# Side-chain swaps in an antibody Fv against SixA

The target was the phosphohistidine phosphatase SixA from Cellvibrionaceae: MELFVLRHGHAEAEASSDSLRPLSATGAKEIAEIYSKCSDSLANVELILVSPYVRAQQTLSTLTDLSPHLQNVPQQTTTLLVPGASSMAIIDYLYTQATECSVGSILLVSHQPLVGTLVDSLCNLDPGCYRMGTAAMASIDADVVAAGCAELRWLRHP

The starting Fv, with VH and VL each numbered sequentially, was: VH: EVQLVESGGGLVQPGGSLRLSCAASGFTIDDFPMHWVRQAPGKGLEWVAYILVDANLRSYADSVKGRFTISADTSKNTAYLQMNSLRAEDTAVYYCARRRERNRRNPRAPVGKAFAYWGQGTLVTVSS VL: DIQMTQSPSSLSASVGDRVTITCRASQSVSFLLAWYQQKPGKAPKLLIYSASNLQSGVPSRFSGSRSGTDFTLTISSLQPEDFATYYCQQSQKNPRTFGQGTKVEIK

Backbone model:
């Protein structure tokens, strides 16, 4: 499986609740920049998983507005990708997609701390060895979607 | 064609320093982790260090931590291993290595993490 | 660190023999085990990746298998060019670690 992990773009600090904080204008620019760096890599994405949080949803809509291919890719909104979610839970779900549904390339749109713990767990990396800034994209090669069984290919920032 | 060419090996006294180079061609070092692996004469293989350039992510074997520094110059497509405070036990052939790549025509095919590409090696001798 | 224990340390065999080399990991490495061949004065050559996948250009007489933390490299019919030292390597966790090697000598 090819896996892309995208942290949402910069979000406004104020909202009626954390889950409602919207993507900022800076965040939208960050998404355009990261897309320009990753568009060729994303051409084979078969499934998109996205957090229900507004800033993640708006990150995805900004990204798909730039990409005709991604507009045609099935999307699933899931609480497995909220900031406090378990990396083990999303890993188990990705394993099922790879083995039972034969999905070969997935884009995730999520938040810190989850994106960091997910990449660390899959790639067997020590915490704090790298930075997942807003709109950062990680590319991971995972022949087996399990803890320690994947490798971080690259990490790009806007 | 992917090629890796090491250079900079030689004879050095204990406590000395040496910088190894790994010139890469056929790919961009921004796109793959670059590794150093060494082999002492008549001995097995020992992983030394790696760098993922874009993340500025580095990792070292305990035997070289604090003495060796891995780095890269993307404008020259070259990785480096700066070796300081050299010891007799650092005497080895030093290889740079890169993992297998994903087949873009068949992205479901296994990739693995194994080292498919190796340089010819460069000999470092640390002798008083 | 994950210890990789190879067996045997060396062996002698005749051309045409079936040769088996084993490698045991001190903890789970999943399928992340590779086999390399090394001839004197040369860099290692990848034979098998991810426990059982044959690297492109490697003869089909080479195969790999896994049972839990035990891994096996098999040469089904030994050839004169197979005189070499063989190493297993885990890539589950850094530091990546190699077995101590198995020297195969042709009679």

All structures and effects described here came from computational prediction, and none was measured.

1. The first swap was VL Q92->Y in CDR-L3, where the glutamine had hydrogen-bonded to the backbone of target G148. The mutant was predicted to bind better and became the working design. The tyrosine lay against G148 and made a backbone hydrogen bond to target N124, while VL F31 gained contact with target V144. Glycine leaves a loop's backbone exposed, which probably suited a flat aromatic ring.

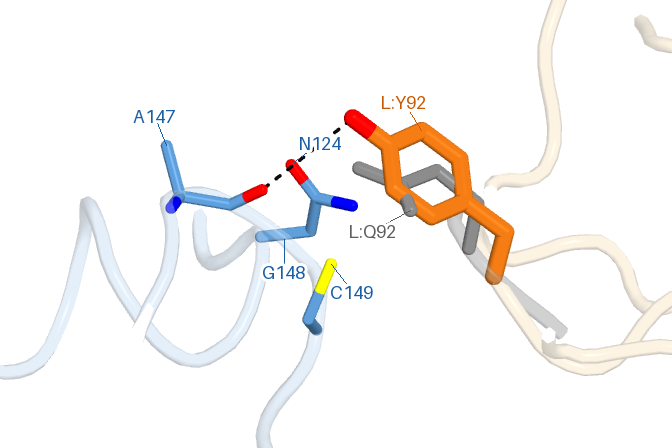
VL Q92->Y is shown near target N124, G148 and C149, with the old side chain gray, the new one orange and target residues blue. Here and below, any dashes link polar atoms that lie close in one sampled model; some don't hold up in repeat predictions, and the text doesn't count them.

2. VH D31->Y was paired with VH R102->N. The aspartate had made a backbone hydrogen bond to target R153 and a salt bridge with R156. The arginine had bonded to the backbone of target M1, rested against E2 and paired with D141. The effect was predicted to be strongly deleterious, and both swaps were dropped. No reliable pose emerged, so new contacts could not be read. A short, neutral asparagine plausibly could not replace arginine at this acidic patch, though neither swap was tested alone.

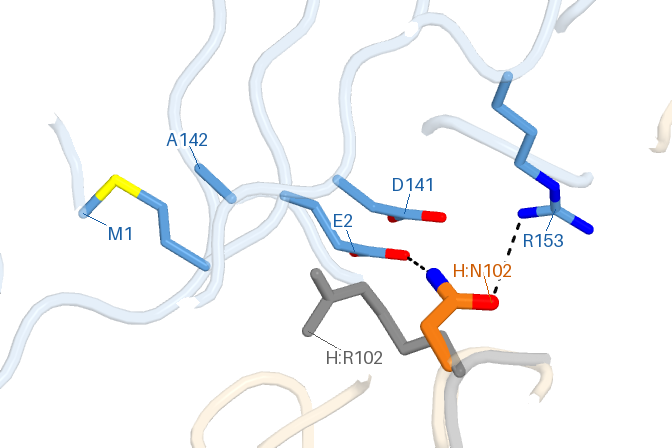
VH R102->N is shown with target M1, E2 and D141.

3. Two CDR-H3 arginines changed in VH R102->K and VH R108->K. The first had held target M1, E2 and D141, and the second had touched target E46, G104 and the S102 backbone. This mutant was predicted to bind worse and was set aside. VH K102 only grazed E2, while VH K108 kept S102 and G104 but lost the E46 salt bridge. Positive charge alone seemed insufficient, perhaps because arginine's broad tip can bond to several partners at once.

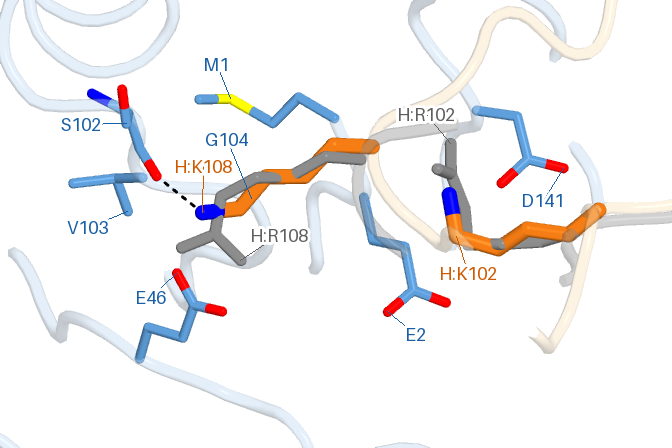
VH R102->K and VH R108->K are shown with target M1, E2, E46, S102 and D141.

4. Next came VH L52->R with VH R102->Y. The leucine had nestled against target L152 and W154, and the arginine had engaged target M1, E2 and D141. Predicted binding was far worse, so the working design stood. The complex could not be modelled with confidence. Either placing a charge against hydrophobic residues or removing one from the acidic patch could have been responsible.

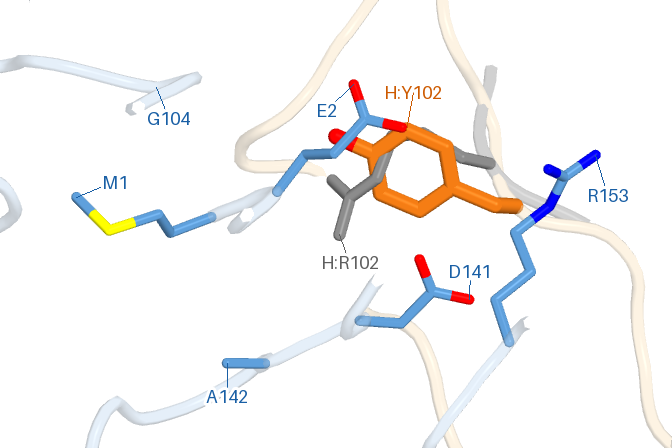
VH R102->Y is shown with target M1, E2, G104 and D141.

5. VH D54->N removed a charge from a CDR-H2 residue that had only brushed target W154, L155 and R156. The swap was predicted to be neutral and was not kept. The asparagine stayed just as peripheral, near target L155, R156 and H157, which suggested that little depended on this charge.

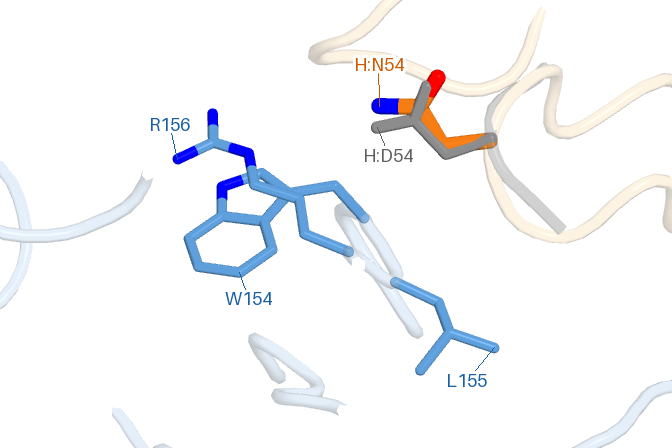
VH D54->N is shown with target W154, L155 and R156.

6. VH F32->P in CDR-H1 was combined with VL S30->L in CDR-L1. The phenylalanine had leaned on target R153, and the serine had scarcely reached target C149. The pair was predicted to be beneficial and entered the working design. The leucine settled against C149, while the proline touched R153 only lightly. VH D31 traded its earlier bonds for a salt bridge with target R153 and close contact with R153 and W154. The gain may have come from the new hydrophobic contact, a reshaped CDR-H1, or both.

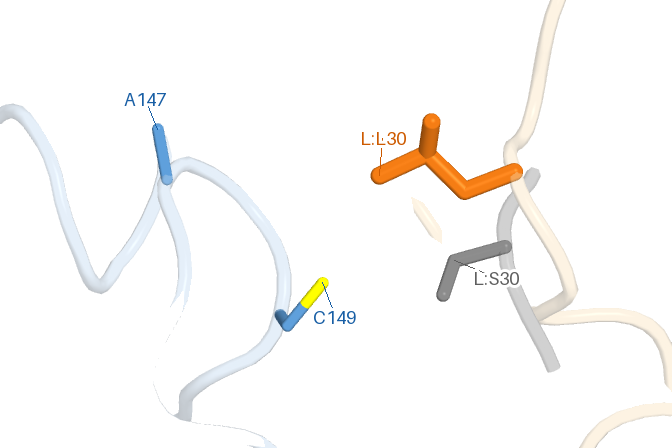
VL S30->L is shown with target A147 and C149.

7. This mutant carried VH P32->R and VL K93->R. The proline had been in light contact with target R153, and the lysine had lain along target N124. It was predicted to bind worse and was discarded. VH R32 put a positive charge beside R153, VH D31 lost its salt bridge to that residue and paired with target R156, and VL R93 hardly met N124. Charge repulsion was a likely cause, although the looser VL contact may have contributed.

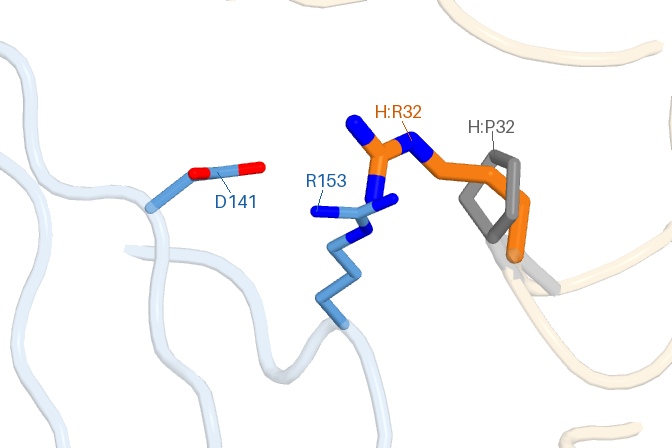
VH P32->R is shown with target D141 and R153.

8. VH D31->Y returned, now with VL L32->Q. The aspartate had paired with target R153 and touched W154, while the leucine had skimmed target G148 and C149. The prediction was neutral, and neither swap was retained. The tyrosine lay against target D141 and R153 and hydrogen-bonded to D141, and the glutamine remained marginal. These contacts may have offset the lost salt bridge. The result also pointed to VH R102->N as the main problem in mutant 2, though the surrounding sequence had since changed.

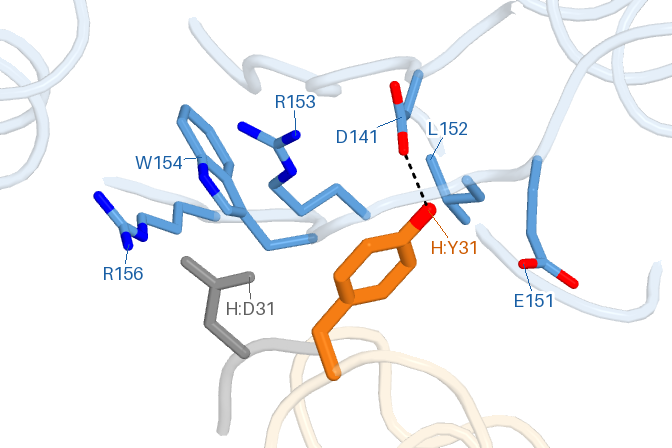
VH D31->Y is shown with target D141, R153 and W154.

9. VL S52->T altered a CDR-L2 residue with no lasting contact to the target. Predicted binding was essentially unchanged, and the serine stayed. The threonine did not engage the target either, which probably explained the result, although VL Y92 fitted more closely against target N124.

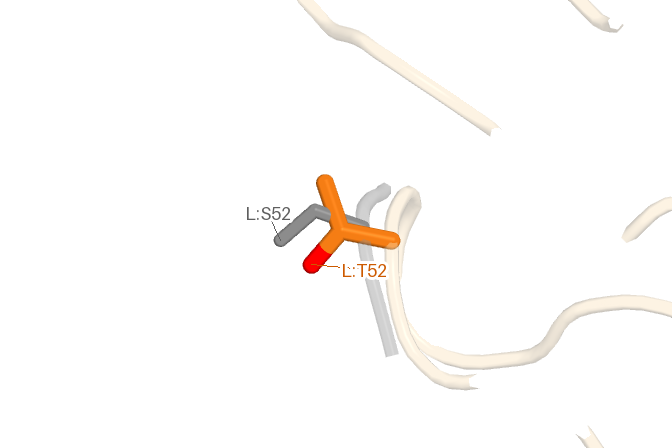
VL S52->T is shown, with no target residue near enough to draw.

10. VH P33->G accompanied VH Y50->R. The proline had rested on target R153, and the tyrosine had just reached target L125. Together the swaps were predicted to be neutral, and they were not carried forward. The arginine formed a salt bridge with target E151 and a hydrogen bond to the L152 backbone. However, the glycine made no stable contact, and VL K93 came away from target N124. Gains and losses may have cancelled.

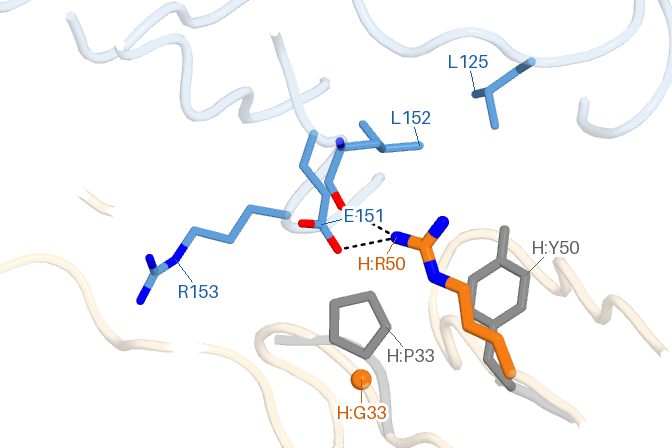
VH P33->G and VH Y50->R are shown with target L125, E151, L152 and R153.

11. VH D31->E was tried with VL R96->G. The aspartate had engaged target R153 and W154, and the arginine had formed a salt bridge with target E151. The combination was predicted to be deleterious and was rejected. The glutamate paired with target R156 instead, and the glycine offered E151 nothing. VH R99 also lost its salt bridge to target D141, and VH K113 its bond to the target A150 backbone. Since VH position 31 had tolerated tyrosine, removing the arginine was the likelier cause.

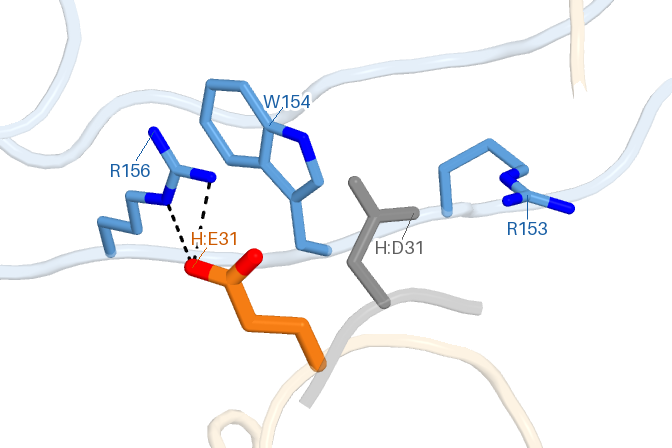
VH D31->E is shown with target R153, W154 and R156.

12. The next swaps were VH D54->G and VH G112->A. By now the aspartate had formed a salt bridge with target R156, while the glycine had a backbone hydrogen bond to target D143. The mutant was predicted to bind about as well as the working design, which stayed in place. VH G54 merely grazed target L155 and H157, and VH A112 preserved the D143 bond. The salt bridge seemed dispensable, and the backbone contact apparently left room for a methyl group.

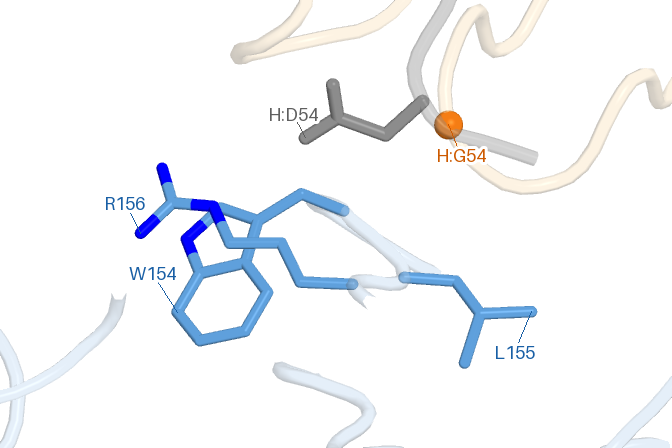
VH D54->G is shown with target W154, L155 and R156.

13. VH D31->G came with VH V53->P. The aspartate had contacted target R153 and W154, whereas the valine had no consistent target partner. Better binding was predicted, and this mutant became the working design. The glycine only brushed R153 and the proline stayed off the target, but VH L52 gained contact with target R153 and W154. VH P33 shifted from R153 to target E151, and VH R102 lost a salt bridge with target E2. The new residues' own contacts did not explain the gain, which may have reflected a change in loop shape.

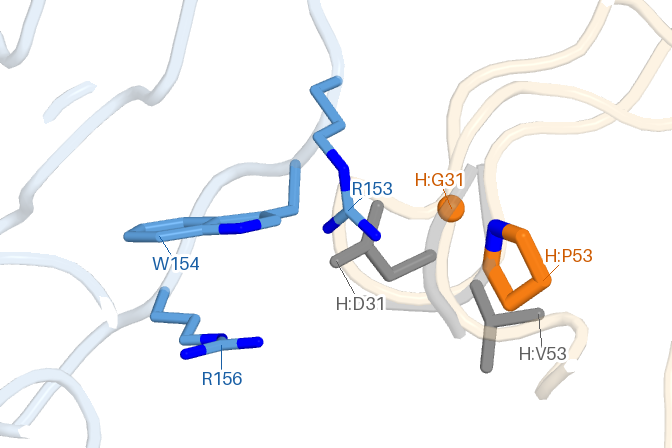
VH D31->G and VH V53->P are shown with target R153, W154 and R156.

14. VH G31->K was joined by VH K113->R. The glycine had lightly touched target R153, and the lysine had lain across target A150 and E151, bonding to the A150 backbone. The swaps were predicted to be deleterious and were left out. VH K31 remained marginal, while VH R113 kept the backbone bond and exchanged the close fit for a salt bridge with E151. VH R102, P110 and V111 lost contacts with target M1, D143 and D141, respectively. The bulkier arginine may have displaced CDR-H3, or R153 may have repelled the new lysine.

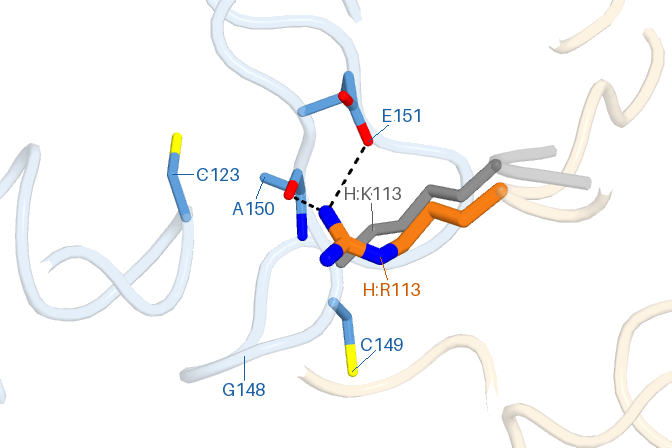
VH K113->R is shown with target C149, A150 and E151.

The best design overall was mutant 13, which carried VH D31->G, F32->P and V53->P together with VL S30->L and Q92->Y. It was predicted to bind far better than the starting Fv, and its interface was modelled with confidence.

Its sequence was: VH: EVQLVESGGGLVQPGGSLRLSCAASGFTIDGPPMHWVRQAPGKGLEWVAYILPDANLRSYADSVKGRFTISADTSKNTAYLQMNSLRAEDTAVYYCARRRERNRRNPRAPVGKAFAYWGQGTLVTVSS VL: DIQMTQSPSSLSASVGDRVTITCRASQSVLFLLAWYQQKPGKAPKLLIYSASNLQSGVPSRFSGSRSGTDFTLTISSLQPEDFATYYCQQSYKNPRTFGQGTKVEIK

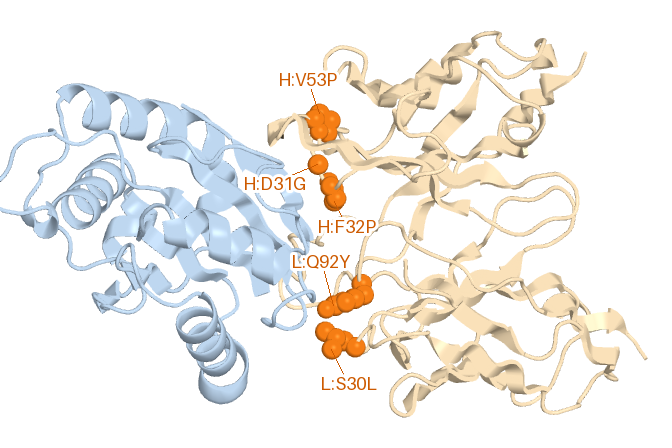
The final complex is shown with the target pale blue, the binder pale orange and the side chains that differ from the start as orange spheres.

Against SixA, the predictions favored positive side chains directed at the target's acids: VH R99 at D141 and E151, VH R102 at D141, VH R108 at E46, and VL R96 at E151. Shape seemed to matter as well as charge, with arginines preferred at the VH 102 and 108 pair and lysine at VH 113, although all were tested in double swaps. Backbone hydrogen bonds from VH V111 and G112 held target D143.

Around this charged core, the predictions favored nonpolar contact. VH L52, A55 and L57 covered the target's L152 to L155 strand and nearby L125 and C129, while aromatic VL F31 and Y92 met the target loop from V144 to C149. Glycine at VH 31, prolines at VH 32 and 53, and leucine at VL 30 belonged to favorable pairs, so their separate contributions remained unknown. VH 54 and VL 52 appeared tolerant of the swaps tried. The predictions disfavored mutants that replaced VH R102 or VL R96, or that added positive charge at VH 31, 32 or 52, near target R153.